# Design review: a minibinder against PhoB

The target is PhoB, the transcriptional regulator of the phosphate regulon, from a bacterium of the PVC group.

Target sequence: MGETKKKILLVEDDPSIRMAVEENLTFAGYEAVSCGDGREGMRLATEAKPDLILLDIMLPGMSGYEICRKLRDAGQAVPVIMLTARQEEFDKLHGFEMGADDYVTKPFSIQELLARIKAVLLRGRGRTGVKAYRFANCVLDMESRILQRDGKEVTLTRTEFELLAYFCANDGKALSRDQVMNDVWGTEYYGTQRSLDSFVANLRNKIERKAGKPEHILTVHGVGYKFVGSSAS

Starting binder, 87 residues: DEENEYFRLALKFIFKAKGKIFKIKAFRVLGMPVYAVKIYVYDKNGKFLKKYVYELLRNKDFLKMFLKRFFKRFYDVDLDISKLKVR

Here is the predicted structure of the unmutated complex.
């Protein structure tokens, strides 16, 4: 029937900034839910089941960094865009390595924020007719967006899912780091701000028999990475 | 000096309510589909109290409704927006 509005959770302690972002989100066609406290933010992230979370790093109660980490440790894959006062703070806190999908620096353009929200939400839509990728003891279901290993569900963040799906779709190809970053993160990629290597390490921990001796996501020295799905050798 | 190559005045008004003076300016921003909105708050004697700065998606009705809701929420003021003319 009608298309259901995507629900955006905003965790921002300044009530005037919170109102302005909520109003713009609603005008842009989203359902907006917000709070000013990190503990309430964690509760709403779980209970309201948002489609995306905008998360201020510096919050009273529980920091945005701690919220993001706890969500990922609990197996929640909801996309997270961090709101940060400075790029350097985000880098120092290792935000992408702890599971954030993107960031926006304050003060931010509402146009930039909306564009990043749209981009992150669109990354999760299937772009191929492939229903599932199968390799070794793993099944990556493209419709349900669930990874199973030995028949058991393994939680992937949205970005981890997209990266693994990208590797599977390019089985056997040596892919440069820049190519992978551009194709998975799109035009908003900033090479020095994010380490593809950290995302690959996270995936290896989830799919390889031994992460330090990978059989599927292989390093191609001087080039980047190569995925080998079907035939070990 | 408020307008320049990048900012064109779209709305300006002043009003008094709840013992305060409010001055509102909104600008169209060149090259971006947004309004830059400034709200200045003074006490009854004209002493500056607070300034708010926002960016809103550019739509005249949205700007007017935002201001109505802003003043109701933060100052318990029922702003009459029917006479506001946005460029």
């Amino acid at each position: 029937m009608g298309e259901t509005k995507k629900k955006i959770l905003l965790v921002e302690d300044d009530p005037s900034i919170r109102m302005a972002v909520e109003e713009n989100l609603t005008f842009a066609g989203y359902e907006a839910v917000s709070c000013g406290d990190g503990r309430e933010g964690m509760r709403l992230a779980t209970e309201a089941k948002p489609d995306l979370i905008l998360l201020d790093i510096m919050l009273p109660g529980m920091s945005g960094y701690e919220i993001c980490r706890k969500l990922r440790d609990a197996g929640q894959a909801v996309p997270v865009i961090m709101l940060t006062a400075r790029q350097e703070e985000f880098d120092k806190l290792h935000g992408f390595e702890m599971g954030a999908d993107d960031y926006v620096t304050k003060p931010f353009s509402i146009q930039e924020l909306l564009a990043r929200i749209k981009a992150v939400l669109l990354r999760g839509r299937g772009r191929t007719g492939v229903k599932a990728y199968r390799f070794a003891n793993c099944v990556l279901d493209m419709e349900s967006r669930i990874l199973q290993r030995d028949g058991k569900e393994v939680t992937l963040t949205r970005t981890e899912f997209e990266l693994l799906a990208y590797f599977c779709a390019n089985d056997g190809k040596a892919l440069s780091r820049d190519q992978v970053m551009n194709d998975v993160w799109g035009t908003e990629y900033y090479g020095t701000q994010r380490s593809l290597d950290s995302f690959v390490a996270n995936l290896r921990n989830k799919i390889e028999r031994k992460a330090g001796k990978p059989e599927h996501i292989l390093t191609v020295h001087g080039v980047g990475y190569k995925f080998v799905g079907s035939s070990a050798s | 000096d408020e307008e320049n190559e990048y900012f064109r005045l779209a709305l300006k008004f002043i009003f008094k309510a709840k013992g305060k003076i409010f001055k509102i300016k909104a600008f169209r921003v060149l090259g971006m589909p947004v309004y830059a909105v400034k709200i200045y708050v003074y006490d009854k004697n004209g002493k500056f109290l607070k300034k708010y700065v926002y960016e809103l998606l550019r739509n005249k009705d949205f700007l007017k409704m935002f201001l109505k809701r802003f003043f109701k929420r933060f100052y318990d003021v029922d702003l009459d927006i029917s006479k506001l003319k946005v460029r």

The site is mostly helical. One stretch of PhoB, from Pro15 to Ala28, mixes nonpolar Met19, Ala20 and Phe27 with polar Ser16, Glu23 and Asn24. A second runs from Phe108 to Leu114.

Nothing here has been assayed; all structures and effects on binding are model predictions. Each mutant is built on and compared with the reference, the best design so far.

## 1. F74K

Phe74, in the binder's first helix, rests against PhoB's Pro15, Ser16 and Met19. The F74K mutant is predicted to bind less tightly than the reference and is dropped. No reliable pose emerges, but a charged lysine is probably a poor substitute for a ring covering proline and methionine.

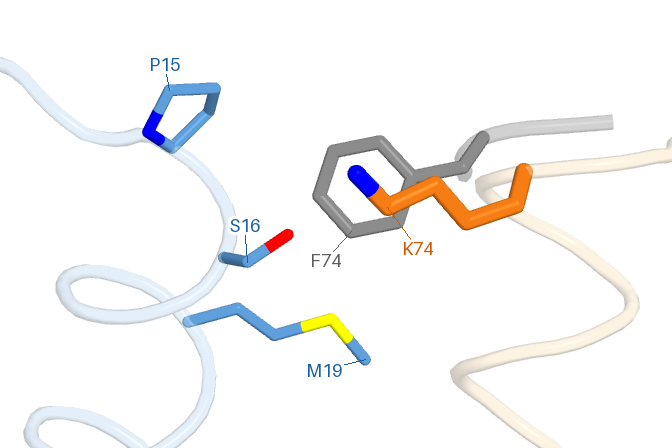
F74K beside PhoB's Pro15, Ser16 and Met19, with the old side chain gray, the new one orange and target residues blue. Each close-up shows one of several predicted models, with close polar atoms joined by dashes; a bond that most other predictions lack is treated as absent in the text.

## 2. F62Y

Phe62, in the same helix, lies against the target's Glu23, Asn24 and Phe27. F62Y is predicted to weaken binding greatly, so the reference stands. The mutant cannot be placed with confidence. Tyrosine adds only a hydroxyl, which suggests that this spot lacks either room or a hydrogen-bond partner for it.

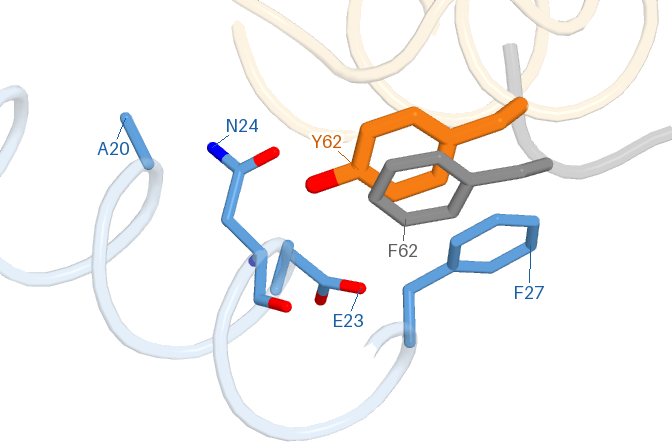
F62Y with PhoB's Ala20, Glu23, Asn24 and Phe27.

## 3. M32E

Met32 sits in a binder loop and touches PhoB's Gln111. Modelled engagement of the target intensifies with M32E, which becomes the reference. Glu32 still touches Gln111, while the binder's Glu55 loses its hydrogen bond and packing with target Ser109. These contacts do not explain the gain, though glutamate may suit a partly exposed loop better.

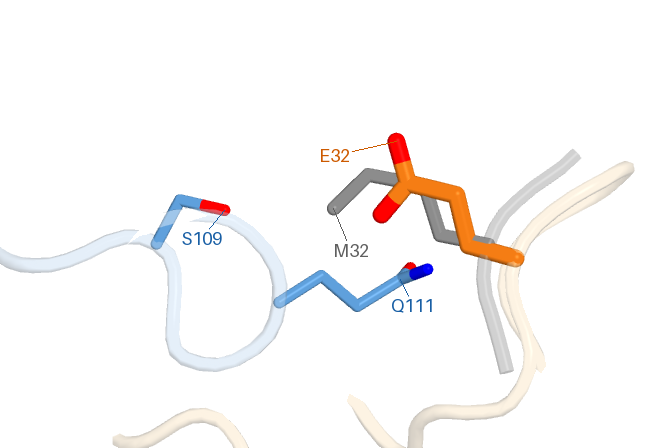
M32E near PhoB's Ser109 and Gln111.

## 4. P33D

Pro33, next along the binder loop, also contacts target Gln111. Set against the reference, P33D is judged far worse in predicted binding and is discarded. Its pose is uncertain. Proline restricts the backbone, so aspartate may loosen the loop, and it also puts a second negative charge beside Glu32.

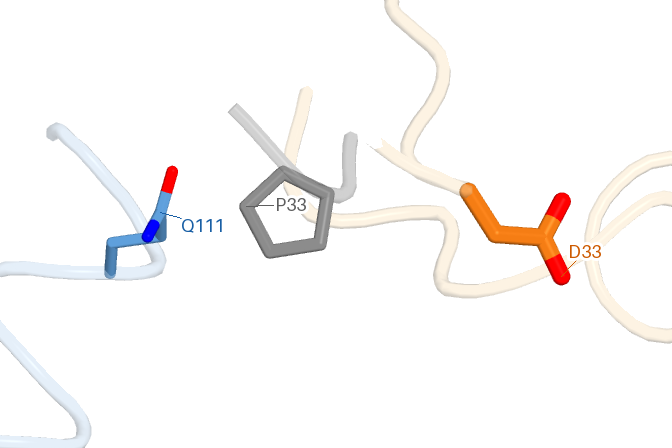
P33D, overlaid on the earlier pose, beside PhoB's Gln111.

## 5. F62Q

This mutation puts an amide in place of the binder ring that meets PhoB's Glu23, Asn24 and Phe27. The F62Q complex is predicted to be much less tight, leaving the reference in place. There is no dependable pose to inspect, but glutamine presumably cannot reproduce the broad nonpolar face that phenylalanine offers Phe27.

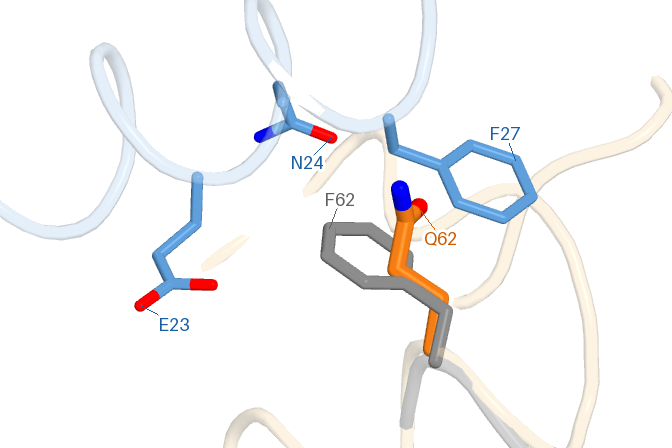
F62Q, overlaid on the earlier pose, with PhoB's Glu23, Asn24 and Phe27.

## 6. E55L

Glu55, on the binder's fourth strand, packs against target Ile110 and hydrogen-bonds to that residue's backbone, while its own backbone bonds to target Asn24. E55L is computed to weaken binding sharply and is not kept. The new contacts are unresolved. Leucine's side chain cannot accept a hydrogen bond, so it likely leaves the Ile110 backbone without a partner.

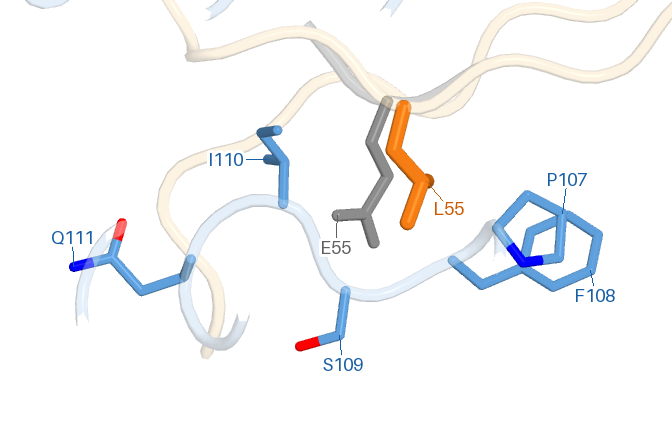
E55L beside the PhoB segment from Pro107 to Gln111.

## 7. E55Q and R69K

Two binder residues change together: Glu55, which bonds to PhoB's Asn24 and Ile110, and helix residue Arg69, which packs against PhoB's Glu23 and forms a salt bridge with it. Predicted engagement grows stronger, and both mutations enter the reference.

Gln55 retains the glutamate's contacts, suggesting that the position needs a hydrogen-bond acceptor but no charge. Lys69 keeps the salt bridge without the packing. No new contact accounts for the gain, and neither mutation can be credited alone.

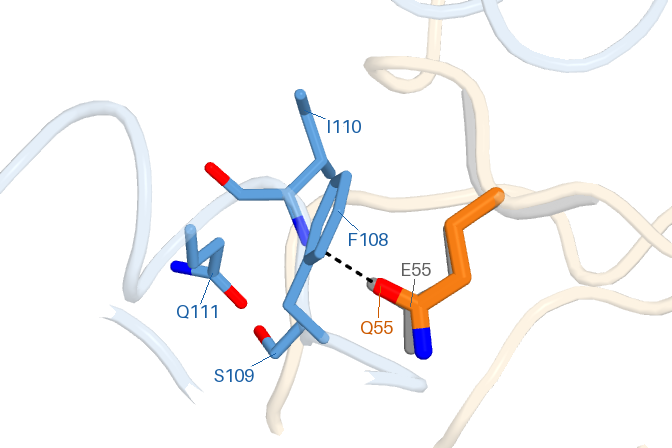
E55Q with PhoB's Phe108, Ser109, Ile110 and Gln111.

## 8. A36S

Ala36, on the binder's third strand, makes no lasting contact with PhoB. The computed binding of A36S is judged better, and this mutant becomes the reference. Ser36 has no consistent target contact either, so the interface offers no explanation. The added hydroxyl might act through the binder's own fold.

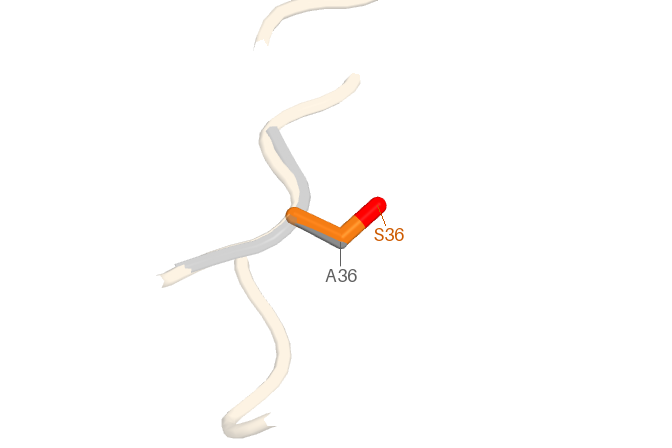
A36S, with no target residue close enough to draw.

## 9. F66L

Phe66, in the binder's first helix, spans the target's Met19, Ala20 and Glu23. F66L is expected to bind far less tightly than the reference and is set aside. It yields no trustworthy pose. Leucine is still hydrophobic, so the ring's size and flat shape probably matter for covering this patch.

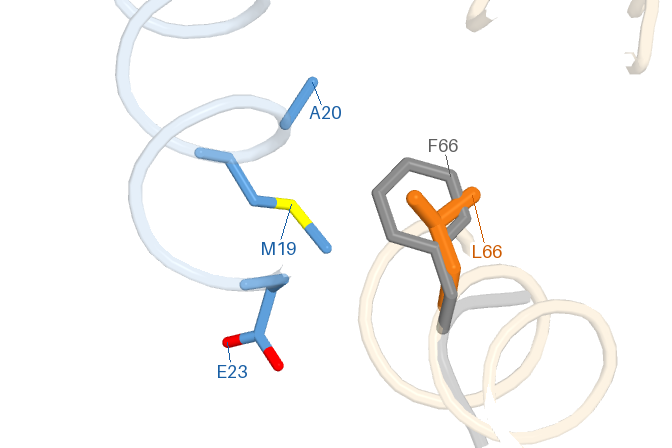
F66L, overlaid on the earlier pose, with PhoB's Met19, Ala20 and Glu23.

## 10. F62I and F74M

This mutant replaces two binder rings: Phe62, against PhoB's Glu23, Asn24 and Phe27, and Phe74, against its Pro15, Ser16 and Met19. The pair is predicted to weaken binding severely, and neither is kept. The binder's placement is uncertain. Both replacements are nonpolar, again hinting that hydrophobicity alone is insufficient, but their effects cannot be separated.

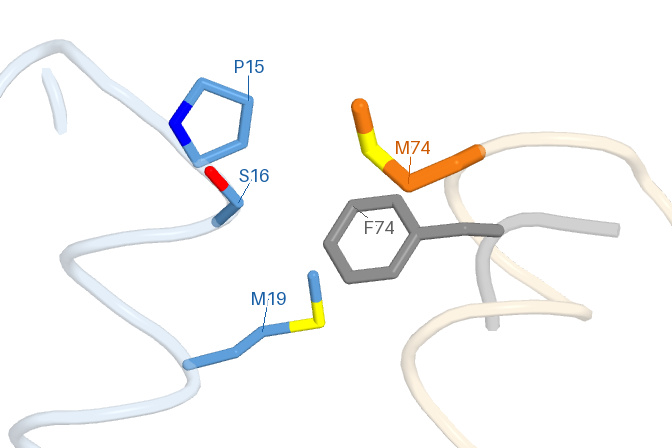
F74M with PhoB's Pro15, Ser16 and Met19.

## 11. Y52R and F62R

Arginine replaces both Tyr52, a fourth-strand binder residue touching target Ser16, and Phe62, which meets target Glu23, Asn24 and Phe27. Modelled engagement wanes, and the reference is retained.

The binder shifts its pose. Arg52 forms a salt bridge with PhoB's Asp14 and a hydrogen bond with Ser16, while Arg62 pairs with Glu23 and lies against Phe27. The binder's Tyr54, Leu56 and Leu57 gain contacts with target Ser16, Ala20 and Asn24, respectively. However, its Lys69 loses the Glu23 salt bridge, its Val34 leaves target Gln111, and its Leu57 leaves target Ala28. Arg62 appears to take over an existing charge partner, and the new polar contacts may not repay the lost aromatic packing.

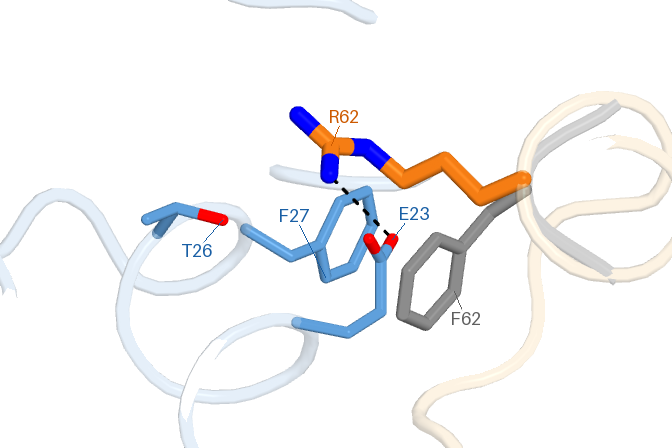
F62R with PhoB's Glu23, Thr26 and Phe27, with the old binder overlaid on the new pose.

## 12. L56H

Leu56, on the binder's fourth strand, only grazes target Asn24. Compared with the reference, L56H is judged much worse in predicted binding and is rejected. No clear pose results, and so marginal a contact does not explain the loss. Leucine may instead support the strand, whose flanking residues both bond to PhoB.

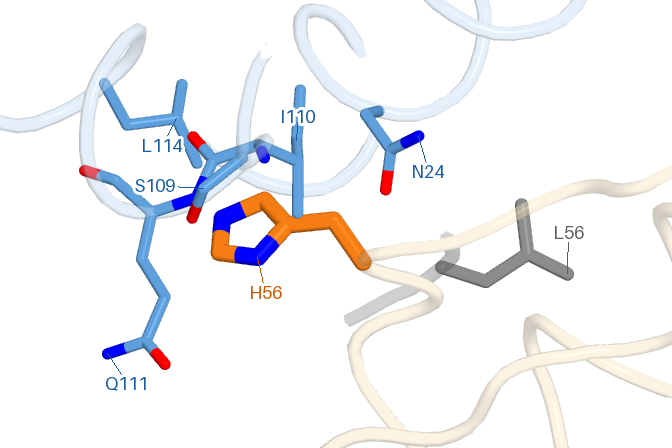
L56H, overlaid on the earlier pose, near PhoB's Asn24, Ile110, Gln111 and Leu114.

## 13. Y52Q and Q55T

On the same strand, Tyr52 touches target Ser16, while Gln55 bonds to target Asn24 and both bonds to and packs against target Ile110. The double mutant is modelled as binding far less tightly and is dropped.

Gln52 scarcely reaches Ser16, although the binder's Tyr54 gains a hydrogen bond there. Thr55 keeps the backbone bond to Asn24 but loses both interactions with Ile110. Threonine is probably too short to reach, which fits the inference from E55L, though Y52Q may share the blame.

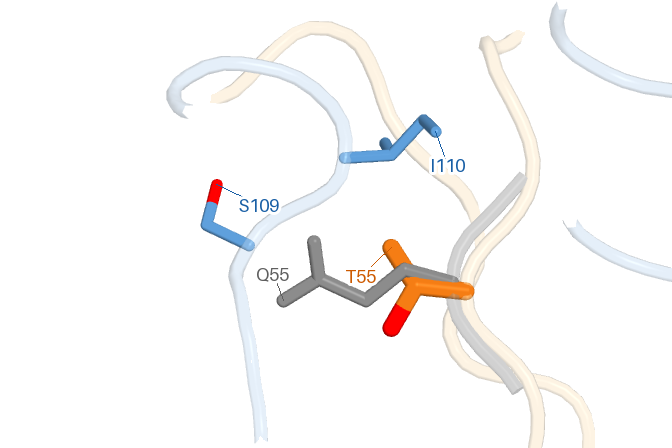
Q55T beside PhoB's Ser109 and Ile110.

## 14. L57Y

Leu57, also on the binder's fourth strand, nestles among PhoB's Phe27, Ala28 and Leu114 and bonds through its backbone to Asn24. L57Y is predicted to weaken binding substantially, so leucine stays. Tyr57 preserves these contacts except the one with Ala28. The longer, rigid ring likely fits this nonpolar recess less well than a branched side chain.

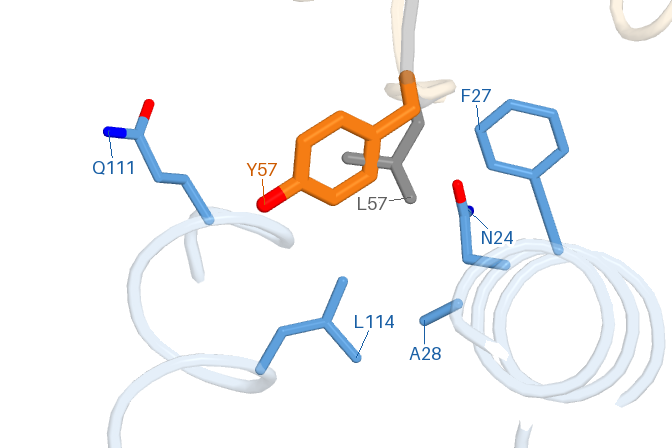
L57Y among PhoB's Asn24, Phe27, Ala28, Gln111 and Leu114.

## 15. Y54L

Tyr54, on that binder strand, lies over the target's Ser16 and Ala20. Computed engagement strengthens with Y54L, which becomes the reference. Leu54 keeps both contacts. Elsewhere, the binder's Val34 moves from target Gln111 to Ile110, and its Leu57 loses target Ala28, so that contact is evidently dispensable. A more compact hydrophobic residue may let the strand settle more comfortably against PhoB.

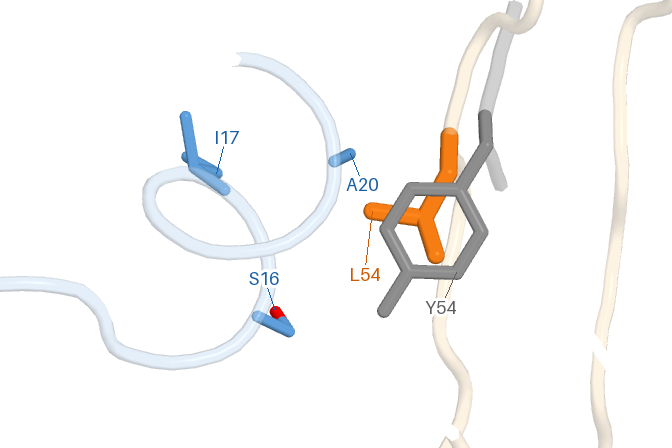
Y54L with PhoB's Ser16, Ile17 and Ala20.

## 16. L54T

Threonine now replaces the binder's Leu54, which covers target Ser16 and Ala20. Against the reference, the predicted binding of L54T is judged far worse, and leucine is retained. Thr54 merely brushes Ala20. The binder's Val34 loses target Ile110, while its Leu57 regains target Ala28. Threonine seems too short, and perhaps too polar, for a space that tyrosine and leucine can both fill.

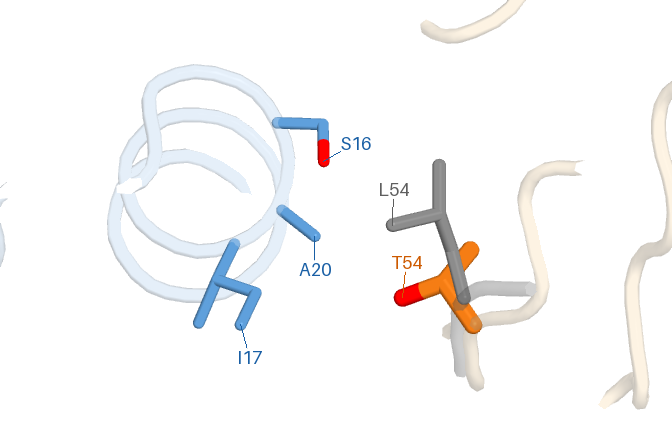
L54T with PhoB's Ser16, Ile17 and Ala20.

## The resulting design

The best design is mutant 15, which carries M32E, A36S, Y54L, E55Q and R69K. It is predicted to bind far better than the starting design, and its interface is modelled with confidence.

Final sequence: DEENEYFRLALKFIFKAKGKIFKIKAFRVLGEPVYSVKIYVYDKNGKFLKKYVLQLLRNKDFLKMFLKKFFKRFYDVDLDISKLKVR

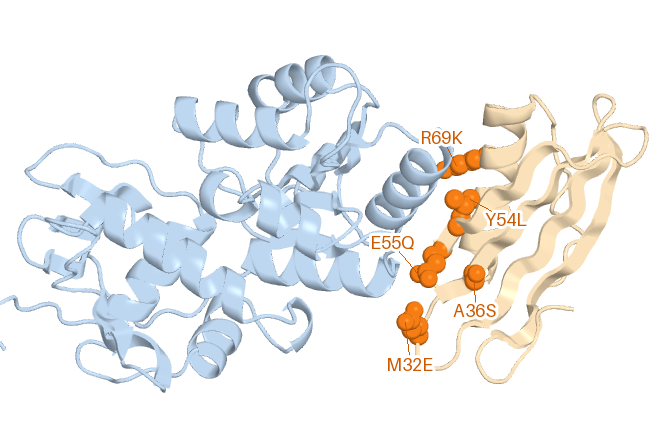
The final complex, with PhoB pale blue, the binder pale orange and side chains that differ from the start as orange spheres.

## What PhoB wants from a binder

On the binder's helix, the predictions favor phenylalanine at 62, 66 and 74, covering the target from Pro15 to Phe27. Every mutant that replaces one of these rings fares worse, even with tyrosine or leucine. The binder's Phe70 and Arg73 add packing against target Met19, and a positive residue at 69 pairs with target Glu23.

On the fourth strand, they favor leucine at 54, over target Ser16 and Ala20, and at 57, against target Phe27 and Leu114. Position 55 appears to need a hydrogen-bond acceptor long enough to reach the backbone of target Ile110, as glutamine and glutamate are. The binder's backbone at 55 and 57 holds target Asn24. Around this core, the predictions prefer Glu32, Pro33, Ser36 and Leu56 in the binder, for reasons the contacts leave unclear. Its Tyr52 is worth keeping, though it is only ever changed alongside another residue.

The predictions argue against trading the helix rings for charges, shortening 54 or 55 to threonine, making 55 nonpolar, or enlarging 57 to tyrosine.